Biochemist: The target is prefoldin subunit beta from Archaea, with this sequence: MENDKMEIAQQLQIVVGEVQAVRQQIASLNAQVRELEGTIVAVSKQPDDLALHRQMGSILIEVEDREQLMQDLKLTLNQMASAVESMSQREKELVETYDKLKESLEG

The starting nanobody is: EVQLVESGGGLVQPGGSLTLSCAASGFNFGYRIMAWYRQAPGKKRELVAGILVGGGTEYMDSVKGRFTISRDNAKNSVYLQMNSLRAEDTAVYYCARINGGDWWDPDDADSWGQGTLVTVSS

Predicted structure:
Amino acid sequence: MENDKMEIAQQLQIVVGEVQAVRQQIASLNAQVRELEGTIVAVSKQPDDLALHRQMGSILIEVEDREQLMQDLKLTLNQMASAVESMSQREKELVETYDKLKESLEG
Amino acid sequence: EVQLVESGGGLVQPGGSLTLSCAASGFNFGYRIMAWYRQAPGKKRELVAGILVGGGTEYMDSVKGRFTISRDNAKNSVYLQMNSLRAEDTAVYYCARINGGDWWDPDDADSWGQGTLVTVSS
């Protein structure tokens, strides 16, 4: 029936857009992960006797516990991993939906 | 289900080399911090080496310069190259997935393998 094929084609367009959006979000997270890891490496290279500062808005606050900063950064990295896992699962589901709709349109 | 499977352990003479491998499955390996720990008889489990998502590494002092941790995200695998082995390196070696921020504390690992025995004996 023509209306059924048109409706499936419209849903395909929506799913393609959603796949592209999720892939862009995953790419953005990858960039953030790389930046965070670079920060972790940079902090690890600072001599123990040099002061570290973190920016809070318009002020700099001295970091008193460098080991706690490193732990917090690694924890954030793990939280980003959880976000990527969620987005990757959503991408997989969207690709499966796309495949099912495409089969319906071709059959 | 998360699975970590270690291999490559064995008997080796002092000064020898071994490569340990850990095959991971059941999670998005490329976005997880991974580590190797070891436990000698009667001792607490201790971090040997850790590896960040993009390959940044940290080592316990006694293995620096002798051990190298690496990862291959395409193969979902983490490796420990052990060179210049000493008797004190004898232990069961464990692959771990890190969930916390302090990999020096073994409680920050949320998943472990069964371990592979490394024996360094003359």

Structural biologist: All the structures and binding effects we discuss are computed predictions, not measurements.

Biochemist: Numbering each chain sequentially, the first candidate changes the binder's isoleucine 33 to tryptophan in CDR1, valine 53 to methionine in CDR2 and glycine 101 to alanine in CDR3. What happens?

Structural biologist: It ranks lower, so the starting design remains our template, the best so far. There, binder Ile33 and Val53 both rest against target Leu77. Larger side chains may crowd that patch, but the candidate has no reliable pose to confirm it.

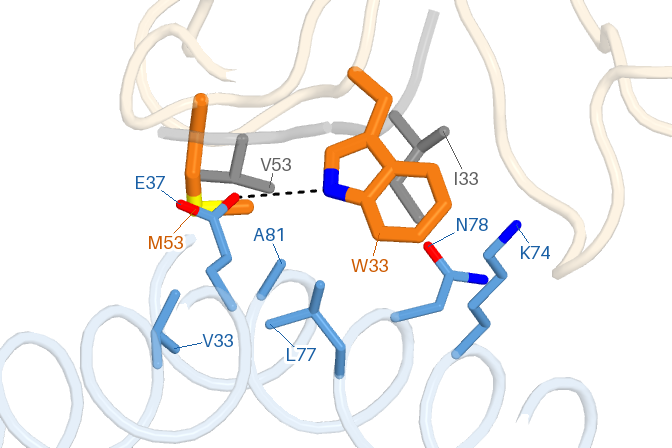
Valine 53 to methionine and isoleucine 33 to tryptophan, with old side chains gray, new ones orange, and target residues, including Val33 and Leu77, blue. Here and below, any dashes link polar atoms that lie close in one sampled model; the text counts only contacts that most of the models share.

Biochemist: What about asparagine 28 to threonine, in CDR1?

Structural biologist: Predicted affinity is essentially unchanged, and the template stays. Either small polar side chain lies against target Glu85.

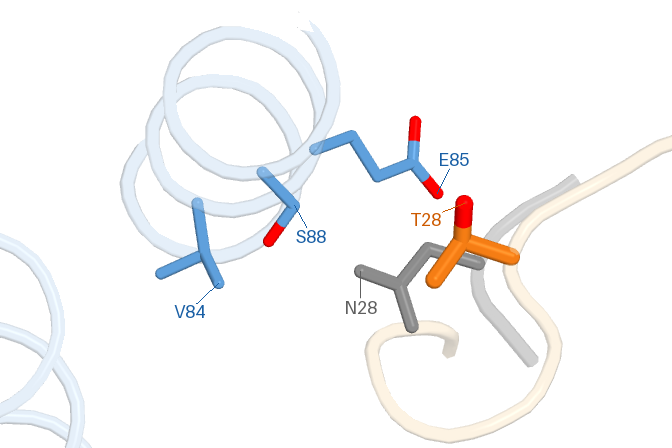
Asparagine 28 to threonine, near target Val84, Glu85 and Ser88.

Biochemist: And glycine 101 to isoleucine?

Structural biologist: That is predicted to weaken binding. The glycine just grazes target Met70, Gln71, Lys74 and Leu75, and with isoleucine the binder cannot be placed confidently. I infer there is little room for a side chain so near the helix.

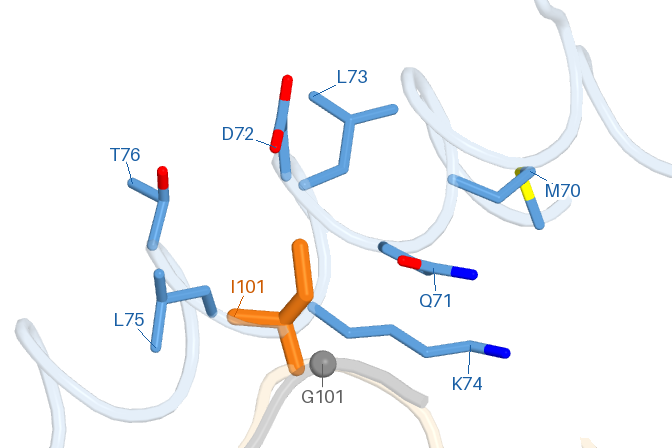
Glycine 101 to isoleucine, overlaid on the template's pose beside target Gln71, Lys74 and Leu75.

Biochemist: Also in CDR3, how does tryptophan 103 to glutamine fare?

Structural biologist: Predicted affinity is lower. The tryptophan lies against target Lys74, and a broad ring suits lysine's long hydrocarbon stem. Glutamine probably cannot replace that surface, though its own contacts are uncertain.

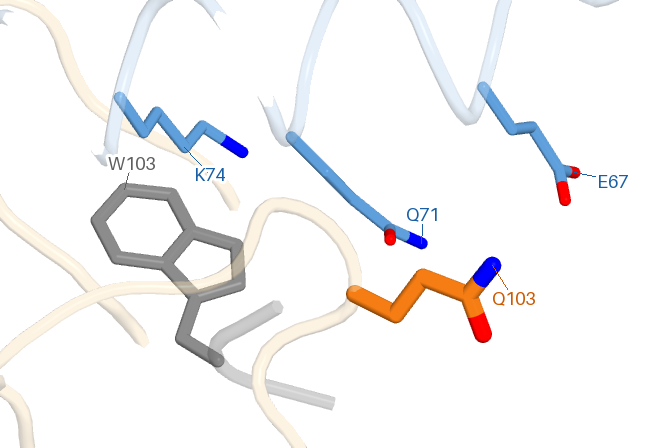
Tryptophan 103 to glutamine, overlaid on the template's pose near target Glu67, Gln71 and Lys74.

Biochemist: Take arginine 32 to isoleucine, glycine 56 to serine, glycine 100 to proline and glycine 101 to aspartate together.

Structural biologist: The candidate ranks lower and has no dependable pose. Isoleucine cannot keep the arginine's salt bridge to target Glu85, and proline might distort the backbone that hydrogen-bonds to target Asn78. No single substitution can be blamed.

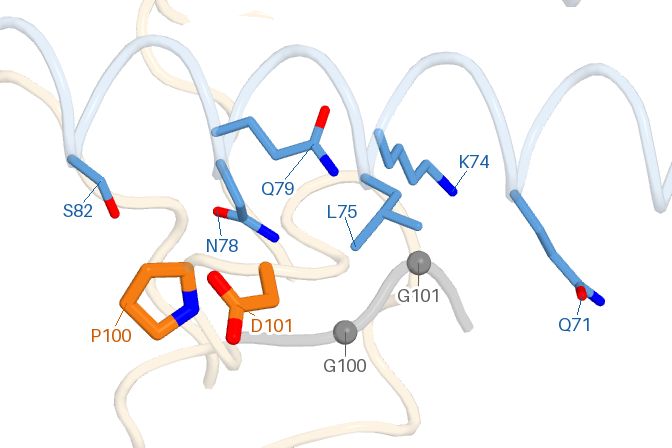
Glycine 100 to proline and glycine 101 to aspartate, overlaid on the template's pose near target Leu75 and Asn78.

Biochemist: How about isoleucine 33 to aspartate, glycine 55 to tyrosine and isoleucine 98 to tyrosine, one in each loop?

Structural biologist: The modelled interface deteriorates, leaving the binder's placement unclear. Aspartate would put a charge against hydrophobic target Leu77, which is plausibly costly. The tyrosines add bulk where binder Gly55 bonds to target Glu37 and binder Ile98 brushes target Asn78.

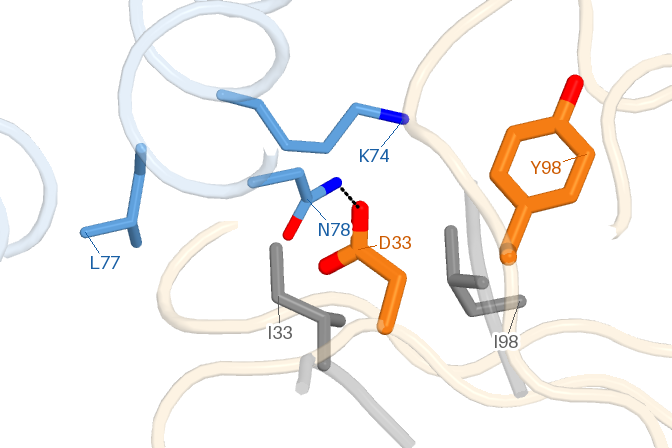
Isoleucine 33 to aspartate and isoleucine 98 to tyrosine, with target Lys74, Leu77 and Asn78.

Biochemist: Next come phenylalanine 27 to leucine, valine 53 to alanine, glycine 101 to asparagine and aspartate 102 to threonine.

Structural biologist: Together they are predicted to weaken binding. Alanine offers less surface than valine to target Val33 and Leu77, and the aspartate touching target Gln71 is replaced. Without a trustworthy pose, these are only possible causes.

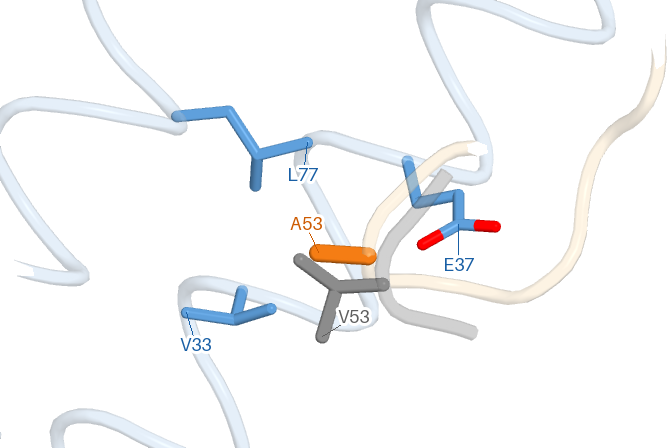
Valine 53 to alanine, overlaid on the template's pose beside target Val33, Glu37 and Leu77.

Biochemist: And phenylalanine 27 to serine, glycine 56 to alanine, glycine 100 to threonine and tryptophan 103 to methionine?

Structural biologist: This ranks lower, with its contacts unresolved. The template's two glycines bond through their backbones to target Glu37 and Asn78, respectively. Losing the tryptophan ring from target Lys74 may also matter, as the glutamine candidate suggests.

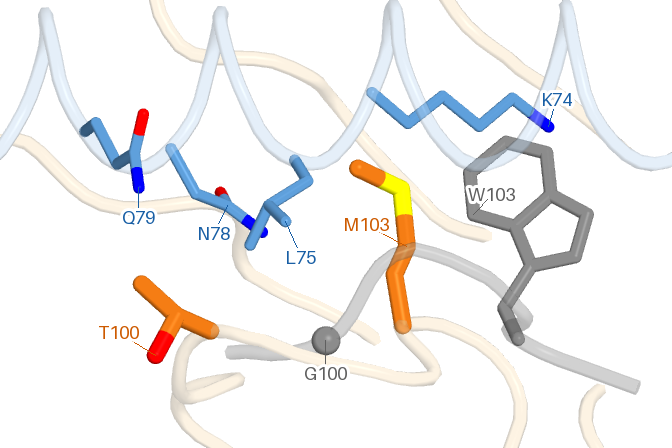
Glycine 100 to threonine and tryptophan 103 to methionine, near target Lys74 and Asn78.

Biochemist: What comes of asparagine 28 to serine, glycine 56 to arginine, asparagine 99 to arginine and glycine 100 to tyrosine?

Structural biologist: Predicted affinity is lower, so the starting design is still the template. Large side chains arrive where the binder's backbone bonds to target Glu37 and Asn78. They may obstruct that close approach, but no convincing pose emerges.

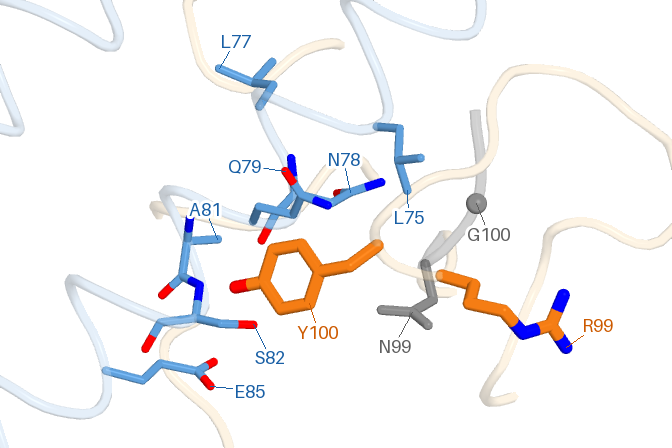
Glycine 100 to tyrosine and asparagine 99 to arginine, overlaid on the template's pose around target Asn78 and Ala81.

Biochemist: What does phenylalanine 29 to leucine do in CDR1?

Structural biologist: The modelled interface improves, and this becomes the template. Neither residue steadily touches the target, so the effect is presumably indirect, perhaps through loop shape. Binder Tyr31 leaves target Asn30 and meets Glu85, against which binder Asn28 no longer packs. Binder Ile33 gains contact with target Asn78, and binder Asp102 gains a hydrogen bond to target Gln71.

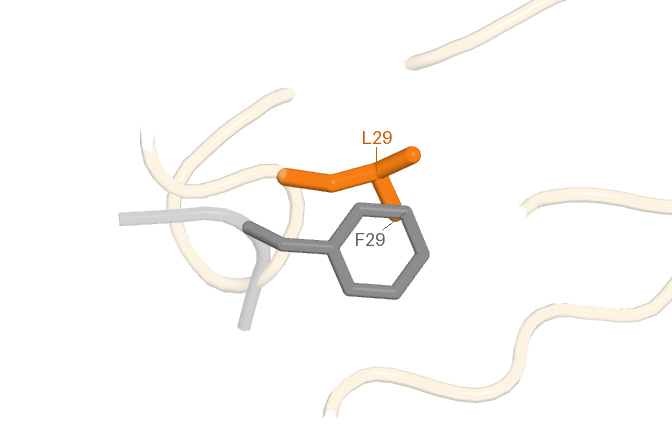
Phenylalanine 29 to leucine, with no target residue close enough to draw.

Biochemist: On that template, consider valine 53 to leucine, glycine 54 to tyrosine and asparagine 99 to serine.

Structural biologist: They are predicted to strengthen binding, and all three carry forward. The backbone bonds to target Glu37 and Asn78 persist. Binder Leu53 loses the valine's contact with target Leu77 here, but binder Tyr54 adds packing against target Val33, Arg34 and Glu37. That ring's coverage of the helix is a plausible explanation, though its effect is not isolated.

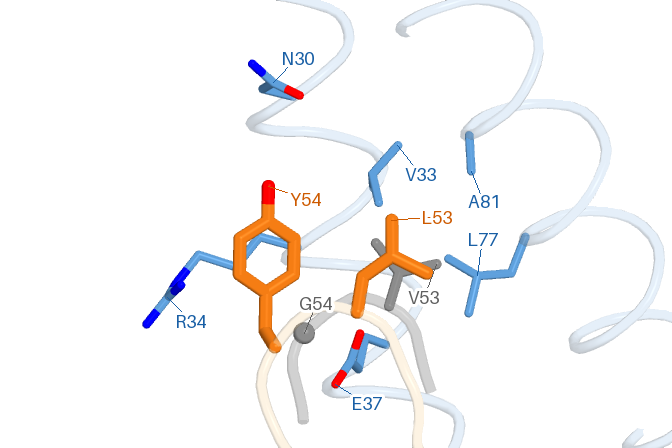
Valine 53 to leucine and glycine 54 to tyrosine, with target Val33, Arg34, Glu37 and Leu77.

Biochemist: And next door in CDR2, leucine 52 to phenylalanine?

Structural biologist: It ranks lower, so leucine stays. Both side chains contact target Glu37, Ile40 and Leu77, and binder Tyr31 even gains contact with target Ser88. The contacts do not explain this result.

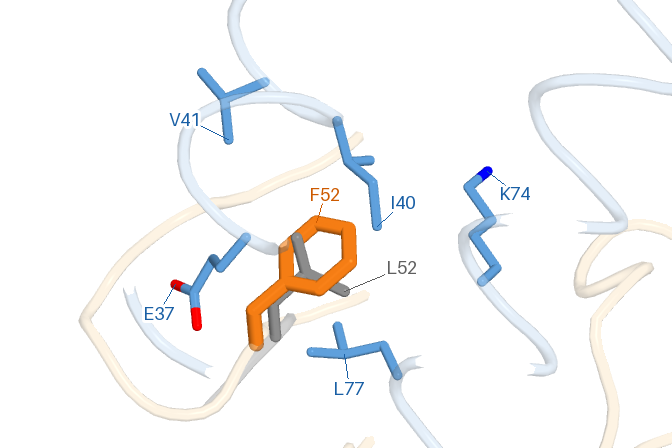
Leucine 52 to phenylalanine, among target Glu37, Ile40 and Leu77.

Biochemist: What about asparagine 28 to threonine, glycine 30 to serine, arginine 32 to tyrosine and threonine 57 to serine?

Structural biologist: Predicted affinity is higher, making this the new template. Binder Tyr32 trades the arginine's salt bridge to target Glu85 for a hydrogen bond plus packing. Binder position 28 only skims that glutamate, while 30 and 57 make no lasting contact before or after. Tyrosine is the visible change at the interface, but the others could contribute.

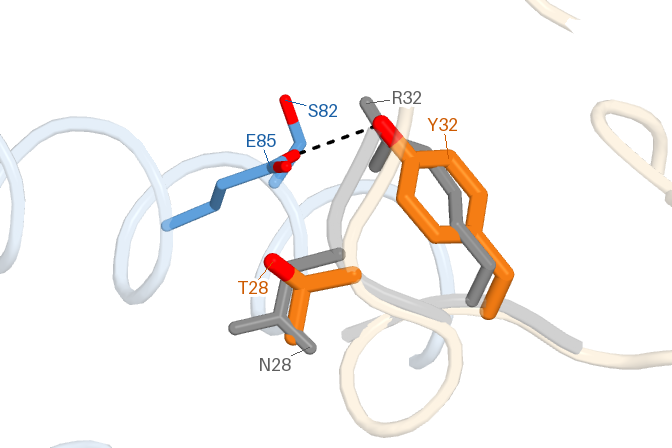
Arginine 32 to tyrosine and asparagine 28 to threonine, near target Ser82 and Glu85.

Biochemist: How does tyrosine 54 to histidine compare?

Structural biologist: It ranks about level, and the template keeps tyrosine. Histidine loses target Val33 but retains packing against Arg34 and Glu37, along with the backbone bond. Reaching Val33 from here seems dispensable.

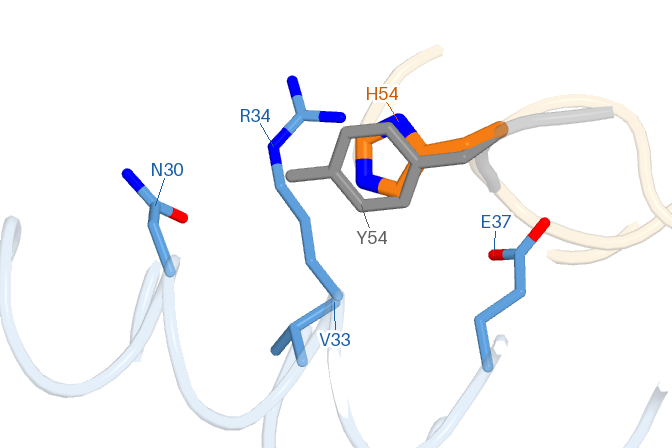
Tyrosine 54 to histidine, beside target Val33, Arg34 and Glu37.

Biochemist: Suppose we have serine 30 to glycine, tyrosine 32 to lysine, isoleucine 33 to leucine and tryptophan 104 to aspartate.

Structural biologist: Predicted affinity hardly moves, so the template stands. Lysine restores the salt bridge to target Glu85, leucine keeps the contacts with target Leu77 and Asn78, and binder Leu53 picks up target Ala81. The aspartate replaces a residue with no steady contact and sits near the like charge of target Glu67. Gains and losses may cancel, or each may be small.

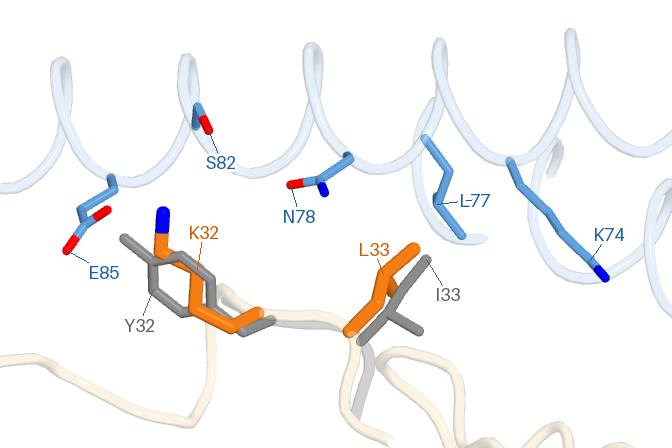
Isoleucine 33 to leucine and tyrosine 32 to lysine, with target Leu77, Asn78 and Glu85.

Biochemist: And leucine 52 to tyrosine, tyrosine 54 to glutamine and aspartate 102 to leucine?

Structural biologist: The modelled interface deteriorates sharply, with no credible pose. The binder loses its ring against target Arg34, and a leucine side chain cannot hydrogen-bond to target Gln71. A ring at binder position 52 may also fit poorly, given the phenylalanine result.

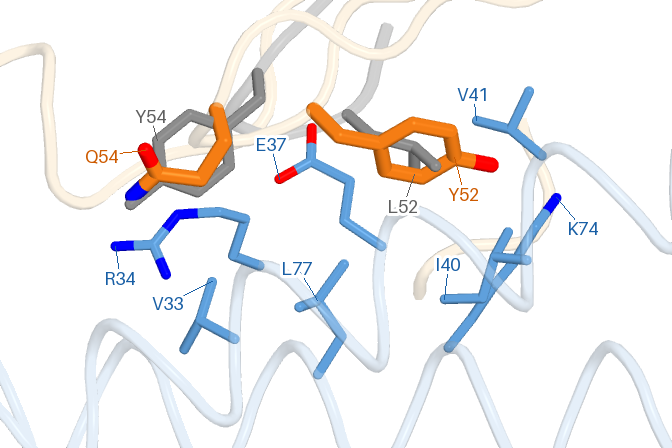
Leucine 52 to tyrosine and tyrosine 54 to glutamine, near target Arg34, Glu37 and Ile40.

Biochemist: What of isoleucine 33 to proline, tyrosine 54 to glutamine and isoleucine 98 to leucine?

Structural biologist: It ranks far lower and cannot be positioned reliably. Proline could disturb CDR1 where it meets target Leu77 and Asn78, whereas binder Ile98 makes only glancing contact. Both steep drops share glutamine at binder position 54, but it never appears alone.

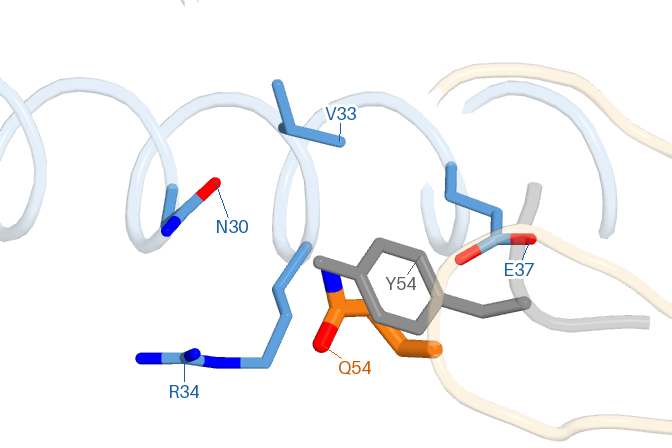
Tyrosine 54 to glutamine, with target Val33, Arg34 and Glu37.

Biochemist: Which design is best overall?

Structural biologist: The current template, carrying Thr28, Leu29, Ser30, Tyr32, Leu53, Tyr54, Ser57 and Ser99. It ranks far higher than the start, and its predicted interface is moderately confident. Its sequence is: EVQLVESGGGLVQPGGSLTLSCAASGFTLSYYIMAWYRQAPGKKRELVAGILLYGGSEYMDSVKGRFTISRDNAKNSVYLQMNSLRAEDTAVYYCARISGGDWWDPDDADSWGQGTLVTVSS

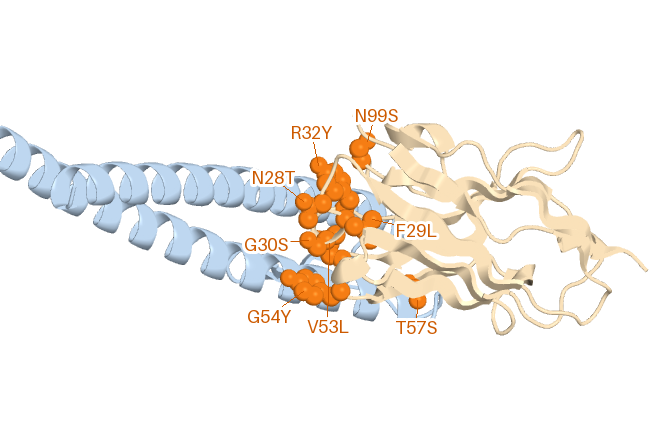
The final complex, with the target pale blue, the binder pale orange and side chains that differ from the start as orange spheres.

Biochemist: So what does this target want from a binder?

Structural biologist: The predictions favor aliphatic side chains around target Leu77, supplied in the final model by binder Ile33, Leu52 and Leu53. Backbone hydrogen bonds flank that patch, from binder residues 53 to 56 to target Glu37, and from 99 and 100 to target Asn78.

They also favor a ring at binder position 54, tyrosine or histidine, and a partner for target Glu85 at binder position 32, tyrosine or apparently lysine. Binder Tyr31 covers target Val84 and Glu85 and bonds to Ser88. Binder Asp102 bonds to target Gln71, while binder Glu58 and Trp103 meet target Lys74 with a salt bridge and packing.

The clearest things to avoid in the binder are phenylalanine at 52, isoleucine at 101 and glutamine at 103. More tentatively, since the evidence comes from combined substitutions, the predictions favor keeping glycine at 55, 56 and 100, and keeping aspartate, proline and tryptophan out of 33.